A small helical binder against an anti-sigma factor antagonist

The starting design was a 71-residue minibinder of three helices, two of which lay against its target, an anti-sigma factor antagonist from a Phycisphaerae bacterium. All structures and binding outcomes here were computed, not measured.

Target sequence: MKMDWEQHKRGAVLRLSGEFTIDDSESMRRRCKQWMDESNTGLIVECSDLERMDSSGLDAMLWLQEELDRRGLTMRLVALSGQPAIAMAVTRLDRRFQLNETVEMAARQMGGARWGGQAA

Starting binder sequence: MLEKYLKRFYFFLVDFILENEPTEEEVKKILSLRDEFEKRIKEELKTSGSLEIFLKILEEFYQKLINIINS

In silico complex, binder last:
């Protein structure tokens, strides 16, 4: 799996591509933790090139959601399709994650012109 | 314990779908079966369910999933 980061002052976009499996779980968790320690912003996870995700990838996504939630930050998944979308539906995690079609729509819902940081 | 069993049930299904690559029609049948077994897990494993009961339910679920894929 490939991870591409695009950091902005008010938020970040993480682009996932390829297959998210157990081989990627530890590196993903480490990179996301480092990002959270360096930034205090919301996160948009762009999934248009994410082809496959097993239960280990799903568990890592849940961990990431919980970590951000504990910090009062939001996470949105964007452009989820194919097998990863099926994985979300069968686990009912499509109700637990906030989903959008585009990065622009996700950024709008995370607090207007800026991304993240706003707790309820 | 119910939350833990439901998570294992859902993750089992995710890995099954990835491994077997069901058709769109098979996915519809699988989702129907998931709803049936989800309800059964909630009823039989409320607060005092056992691992033995869960594994038996999961094995039955697997057999029915295989029947869908092979049909």
């Amino acid at each position: 799996m490939k991870m591409d980061w695009e950091q902005h002052k008010r938020g970040a976009v993480l682009r996932l591509s390829g297959e998210f499996t157990i081989d990627d779980s530890e590196s993903m968790r480490r990179r996301c933790k480092q990002w959270m320690d360096e930034s205090n912003t919301g996160l948009i996870v762009e999934c248009s090139d994410l082809e496959r995700m097993d239960s280990s990838g799903l568990d890592a996504m849940l961990w990431l959601q919980e970590e951000l939630d504990r910090r009062g930050l939001t996470m949105r998944l964007v452009a989820l399709s194919g097998q990863p979308a099926i994985a979300m539906a069968v686990t009912r995690l499509d109700r637990r994650f906030q989903l959008n079609e585009t990065v622009e729509m996700a950024a709008r819902q995370m607090g207007g012109a800026r991304w993240g940081g706003q707790a309820a | 314990m119910l939350e833990k069993y439901l998570k294992r049930f859902y993750f089992f299904l995710v890995d099954f779908i990835l491994e077997n690559e069901p058709t769109e029609e098979e996915v519809k049948k699988i989702l129907s079966l998931r709803d049936e077994f989800e309800k059964r897990i909630k009823e039989e494993l409320k607060t005092s369910g056992s691992l033995e009961i869960f594994l038996k339910i999961l094995e039955e679920f697997y057999q029915k999933l295989i029947n869908i894929i092979n049909s």

The binder's first helix supplied most of the interface. F11 rested on target S55, L58 and D59, V14 on target D54, L58 and A87, and L18 on target R52, D54 and Q83. Binder D15 hydrogen-bonded to target S55, despite the like charge of target D54 nearby. Binder Y10 met target T91, while L13, I17 and the second helix's L31 gathered around target V90.

Binder R34 hydrogen-bonded to the backbone of target A89 and V90. Salt bridges joined binder K7 to target D59, binder E21 to target R52, and binder D35 and E38 to target R92. Each mutant below carried replacements in the binder and was compared with the incumbent, the best design up to that point.

The L18->F + V27->I mutant was assessed first, and its predicted binding was stronger than that of the starting design. F18 kept the leucine's contacts with target R52 and D54, gave up Q83, reached T21 and M53, and made a backbone hydrogen bond to R52. In the second helix, I27 met target I86, where valine had made no lasting contact. Both larger side chains plausibly covered more surface, though their contributions could not be separated. This mutant became the incumbent.

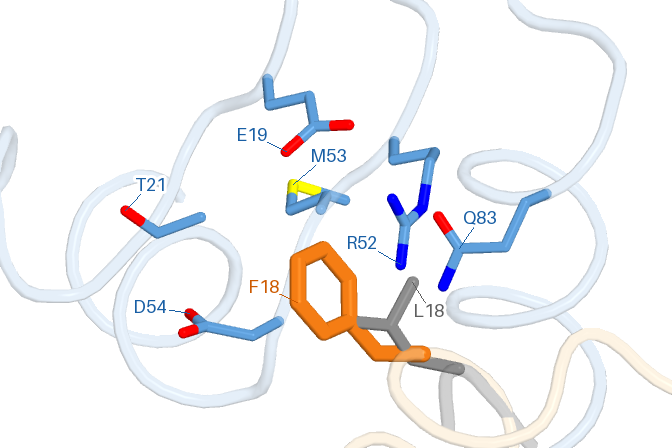
L18->F near target T21, R52, M53 and D54, with the old side chain in gray, the new one in orange and target residues in blue. Throughout, dashed lines are the polar contacts of just the one model drawn; the text follows the consensus of the predictions, so the two can differ.

The effect of I17->V + F18->L was a large drop in predicted binding. Leucine at 18 returned to its earlier contacts, losing target T21, M53 and the backbone hydrogen bond. The shorter V17 only grazed target I86 and no longer reached V90. Each replacement removed hydrophobic bulk from the interface, a likely reason for the drop, and the incumbent stayed.

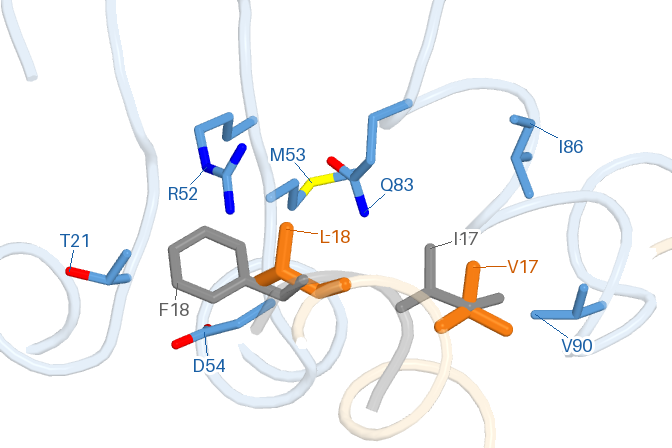
I17->V + F18->L beside target T21, R52, M53, I86 and V90.

Next to the incumbent, Y10->N + R34->Q was predicted to bind worse. N10 still touched target T91 and added V90, but offered a small polar group in place of a ring. Q34 kept the hydrogen bond to the target V90 backbone and lost the one to A89. Binder I17 and L31 also slipped off V90, suggesting that the surrounding packing had loosened.

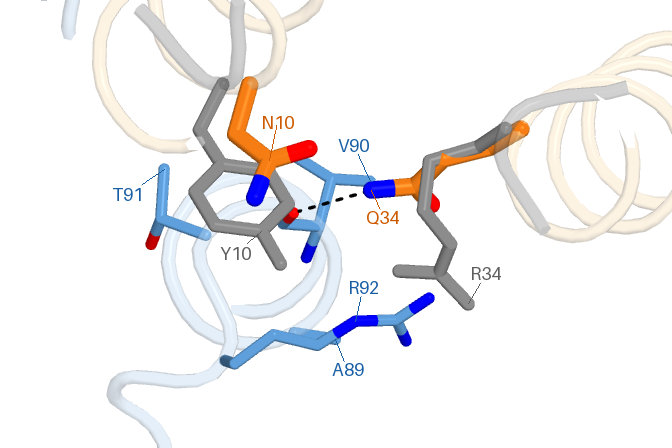
Y10->N + R34->Q with target A89, V90, T91 and R92.

For F11->Y + L13->M, modelled binding was on par with the incumbent's. Y11 gained a hydrogen bond to target D59 but lost contact with L58, perhaps an even trade. M13 lay against target V90 just as leucine had. Like every tie, this left the incumbent in place.

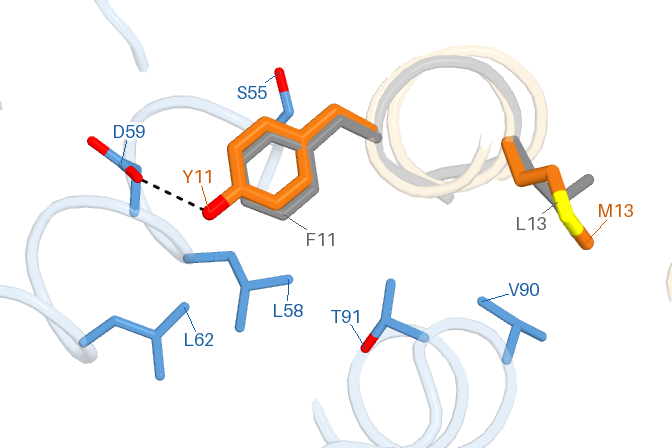
F11->Y + L13->M with target S55, L58, D59 and V90.

With K7->P + R34->K, predicted engagement of the target was reduced. P7 could not make the salt bridge to target D59, and proline tends to disturb a helix because it lacks a backbone NH. K34 stayed positive and touched target V90, but lost the backbone hydrogen bonds that arginine's longer, forked side chain had made. Either replacement could have been responsible.

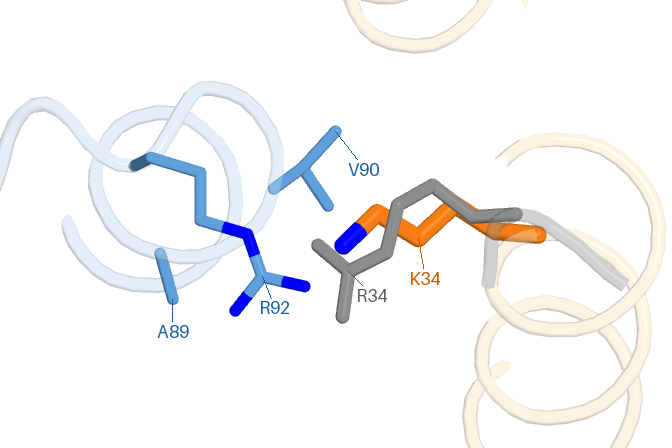
R34->K beside target A89, V90 and R92.

Compared with the incumbent, F18->I + E21->H was expected to bind far worse. I18 touched the same target residues as the original leucine, missing T21 and M53. H21 gave up the salt bridge to target R52 and found no other partner. As in the earlier mutant that removed F18, binder V14 and D15 lost packing against target S55, hinting that the ring helped seat the helix.

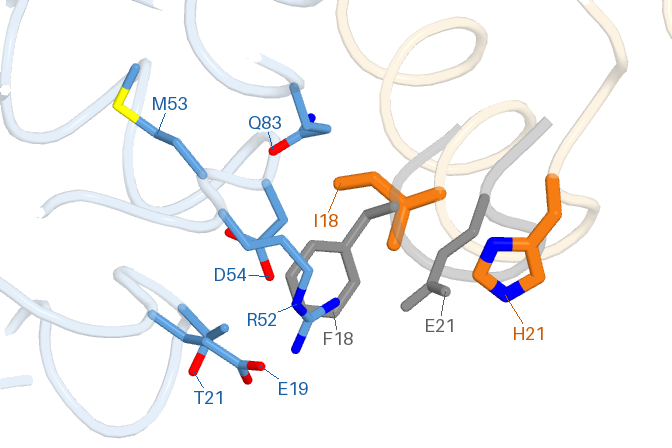
F18->I + E21->H near target T21, R52, M53, D54 and Q83.

The E36->K + I69->V mutant had about the same computed binding as the incumbent. Neither position, in the second and third helices respectively, made a lasting contact with the target before or after. That probably explains why even a charge reversal passed unnoticed.

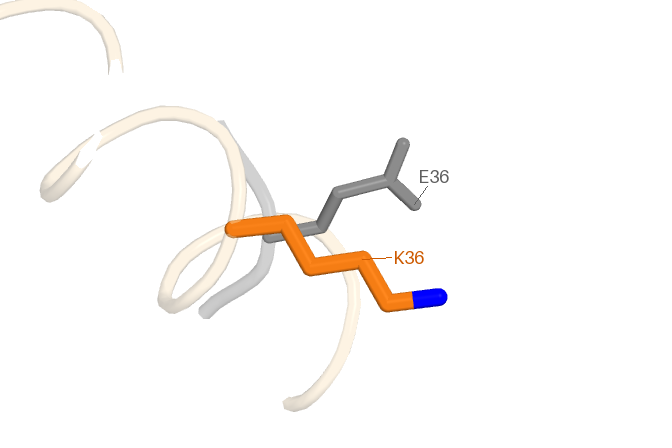
E36->K, with no target residue close enough to be drawn.

The replacements I17->L + D35->E lowered predicted binding. E35 preserved the salt bridge to target R92, whereas L17 held on to target V90 but lost I86. The visible loss was therefore at 17, although the partner replacement could not be cleared. Leucine and isoleucine are the same size but branch at different carbons, which can decide whether a side chain reaches two neighbors at once.

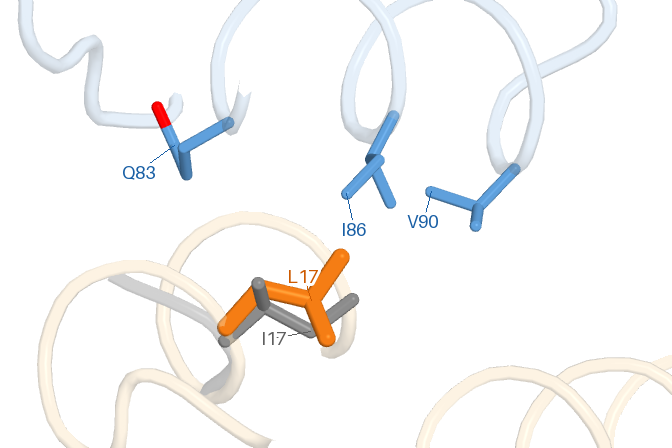
I17->L with target Q83, I86 and V90.

Set against the incumbent, E21->R + R34->L was predicted to bind less well. R21 put a positive charge beside target R52, where there had been a salt bridge. L34 lay against target V90 and R92 and removed a like-charge pairing with the latter, but its side chain could not donate hydrogen bonds. Glutamine, lysine and leucine at 34 had now all appeared in poorer mutants, each missing some or all of arginine's backbone bonds, though none was tried alone.

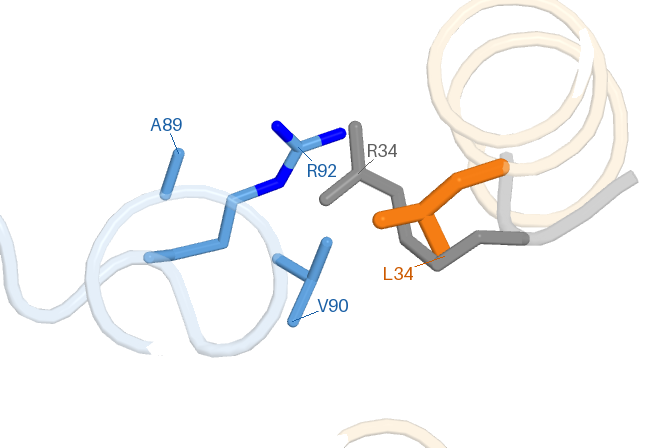
R34->L beside target A89, V90 and R92.

In the case of L31->F + K42->I, modelled binding was stronger than the incumbent's. F31 extended the leucine's contact with target V90 to A89, and binder R34 settled against V90 too. Position 42 touched the target in neither form. A broader ring over this small hydrophobic patch was the likelier explanation, although an indirect effect of I42 remained possible. Both replacements passed into the new incumbent.

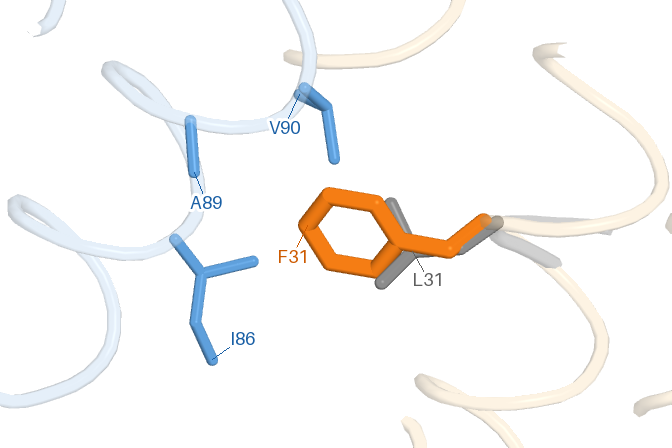
L31->F with target I86, A89 and V90.

The single replacement T47->N left predicted binding essentially unchanged. This binder loop position made no lasting target contact with either residue, and one small polar side chain apparently served as well as another.

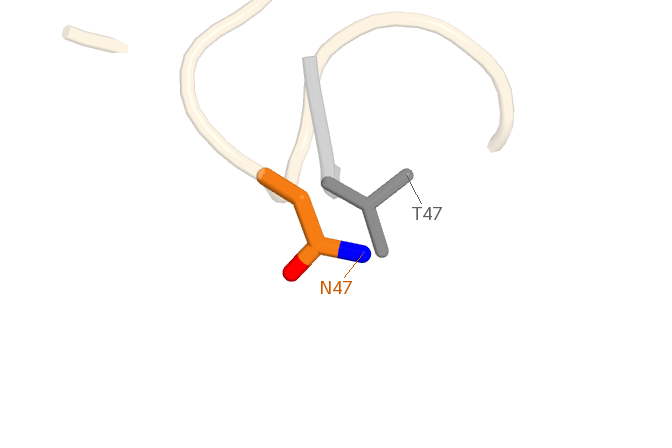
T47->N, with no target residue near enough to be drawn.

Relative to the incumbent, V14->N + D15->L was predicted to bind far worse. V14 had nestled against target D54, S55 and A87, while D15 had hydrogen-bonded to both the side chain and backbone of S55. The mutant could not be placed on the target with confidence, so its new contacts were unknown. Making a packed position polar while stripping its neighbor of hydrogen-bonding groups probably undermined the center of the interface.

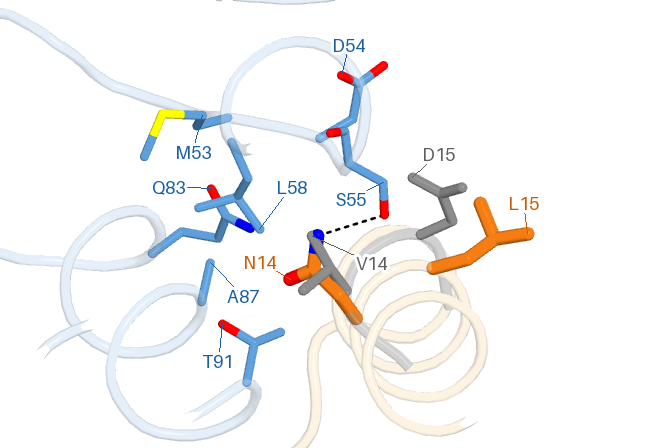
V14->N + D15->L with target D54, S55, L58 and A87.

For F18->Y, computed binding was level with the incumbent's. Y18 kept the ring's contacts with target T21, R52, M53 and D54, made a backbone hydrogen bond to R52, and added a hydrogen bond to E19. The ring seemed to be what counted, perhaps because an exposed hydroxyl bonds about as well with water. F18 was retained.

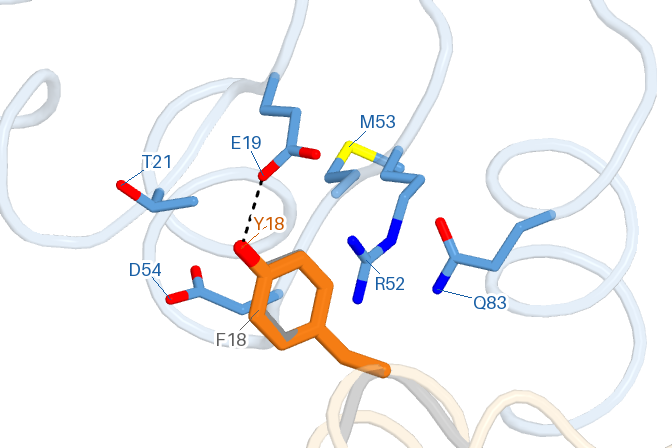
F18->Y among target E19, T21, R52, M53 and D54.

Predicted engagement fell sharply with F18->V + D35->E. E35 again maintained the salt bridge to target R92. V18 made a backbone hydrogen bond to target R52 but could not reach T21 or M53, and binder I27 lost target I86. Leucine, isoleucine and valine at 18 had each come with a second replacement, yet their shared decline, set beside the tie with tyrosine, pointed to a preference for an aromatic ring.

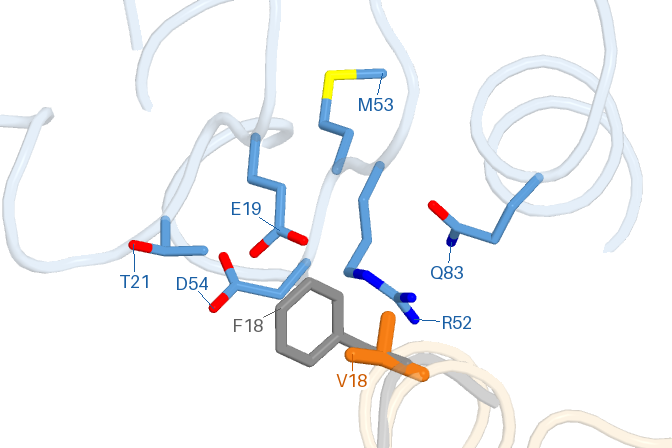
F18->V near target T21, R52, M53 and D54.

Next to the incumbent, I27->S was expected to bind far worse. Isoleucine had rested against target I86, which the small, polar serine scarcely reached. Binder F31 picked up a contact with I86, evidently without making up the loss. This lone replacement showed that position 27 mattered in its own right, probably by covering I86 and perhaps also by supporting the binder's fold.

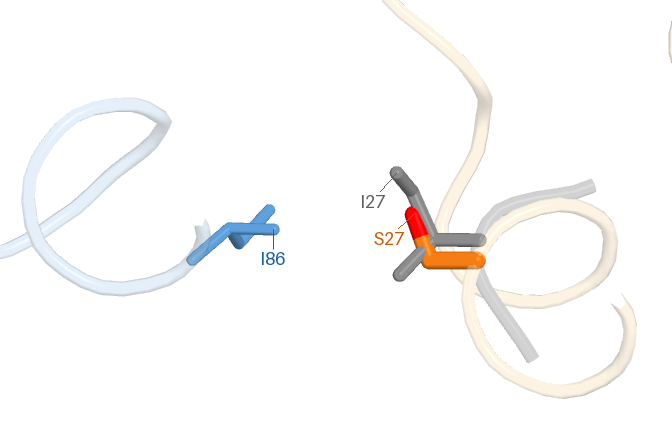
I27->S beside target I86.

The E21->K + I68->V mutant had modelled binding on par with the incumbent's. K21 still lay against target R52 but exchanged the salt bridge for a like-charge pairing, while position 68 stayed clear of the target. The bridge thus looked dispensable, perhaps because water screens exposed charges. In hindsight, the earlier declines involving H21 and R21 may have owed more to their partner replacements at 18 and 34.

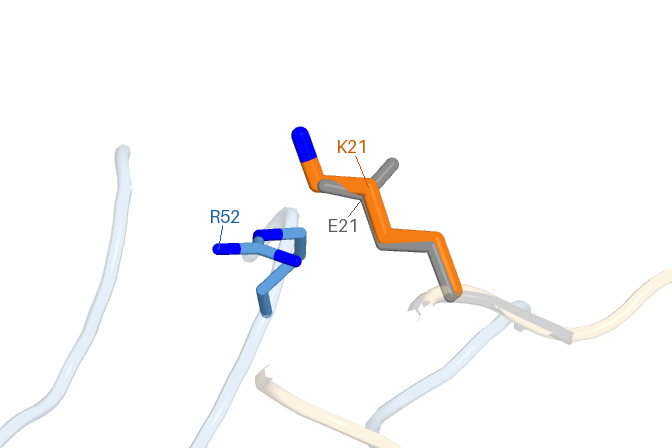
E21->K beside target R52.

The effect of F61->L was an improvement in predicted binding. Neither residue at this third-helix position made lasting contact with the target, and the only new contact was between binder F31 and target I86. A smaller side chain may have let the helices settle differently, but the contacts alone did not explain the gain. This mutant became the incumbent.

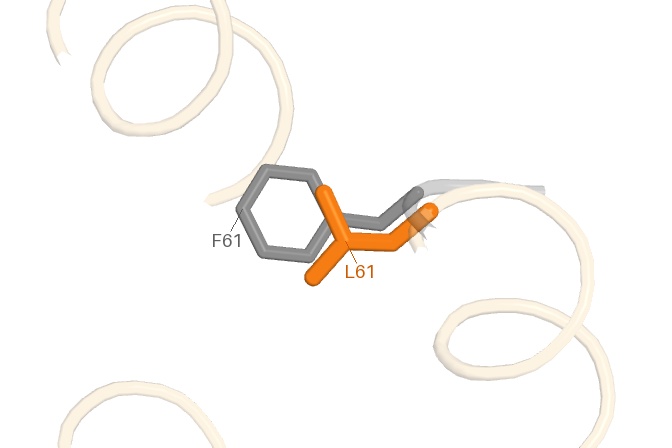
F61->L, with no target residue within drawing range.

Compared with the incumbent, K4->R + L13->I was predicted to bind about equally well. Position 4 remained off the interface, and I13 touched target V90 as leucine and methionine had. Binder I17 lost its contacts with target I86 and V90 at no apparent cost, a caution against blaming the earlier declines on those contacts alone.

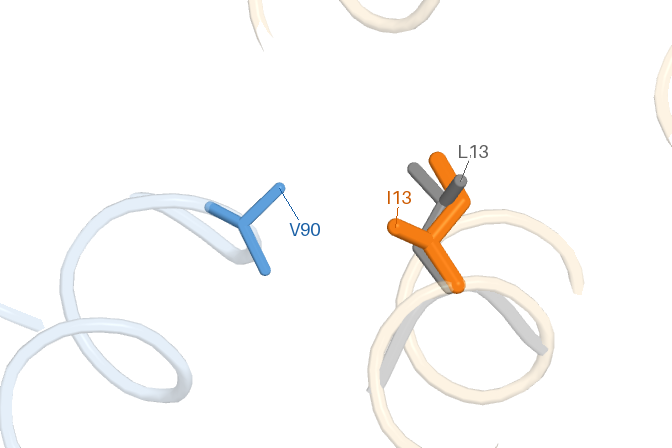
L13->I beside target V90.

For T23->N, computed binding matched the incumbent's. This binder loop position had no lasting target contact before or after, consistent with the lack of effect.

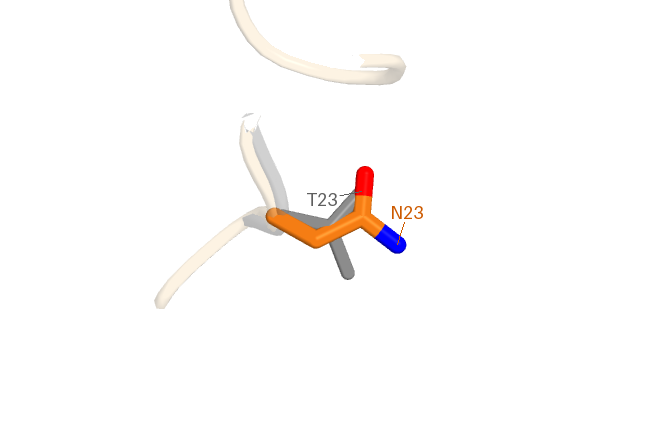
T23->N, with no target residue close enough to appear.

The best design overall carried L18->F + V27->I + L31->F + K42->I + F61->L. It was predicted to bind far better than the starting design, and its interface was modelled with confidence.

Final binder sequence: MLEKYLKRFYFFLVDFIFENEPTEEEIKKIFSLRDEFEKRIIEELKTSGSLEIFLKILEELYQKLINIINS

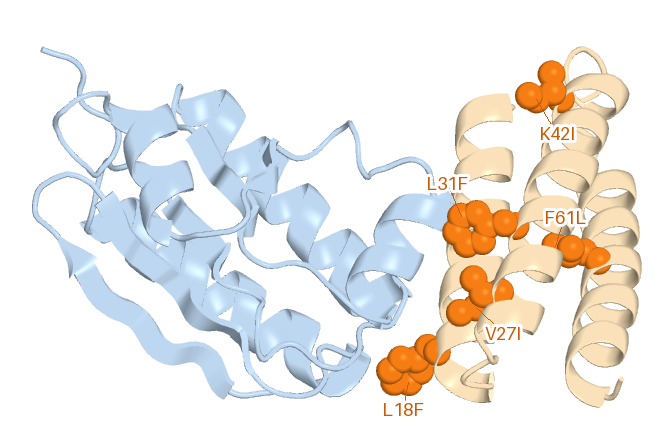
The whole final complex, with the target in pale blue, the binder in pale orange and side chains that differ from the start as orange spheres.

The predictions favored an aromatic ring, phenylalanine or tyrosine, at binder position 18, spanning target T21, R52, M53 and D54. They also favored generous hydrophobic cover of target I86, A89 and V90, most clearly from I27 and, with less direct evidence, from F31 and I17. Around target S55, they supported keeping a small hydrophobic residue at 14 beside a hydrogen-bond acceptor at 15. Arginine appeared best at 34, where it reached the target backbone. Leucine was preferred to phenylalanine at 61, away from the interface, so the supporting helix deserved attention too.

There was more freedom at binder position 11, which accepted either ring tried, at 13, which accepted several hydrophobic residues, and at 21, which tolerated a charge reversal. Binder Y10, K7 and the acids facing target R92 were reasonable to keep, though never tested alone. The predictions argued against aliphatic residues at 18, a small polar residue at 27, exchanging the polar and hydrophobic roles of 14 and 15, and, more tentatively, proline in the first helix. Extra hydrogen bonds from tyrosine hydroxyls brought no predicted gain, and the more promising route was to fit hydrophobic side chains closely to the target while preserving the existing bonds to its backbone.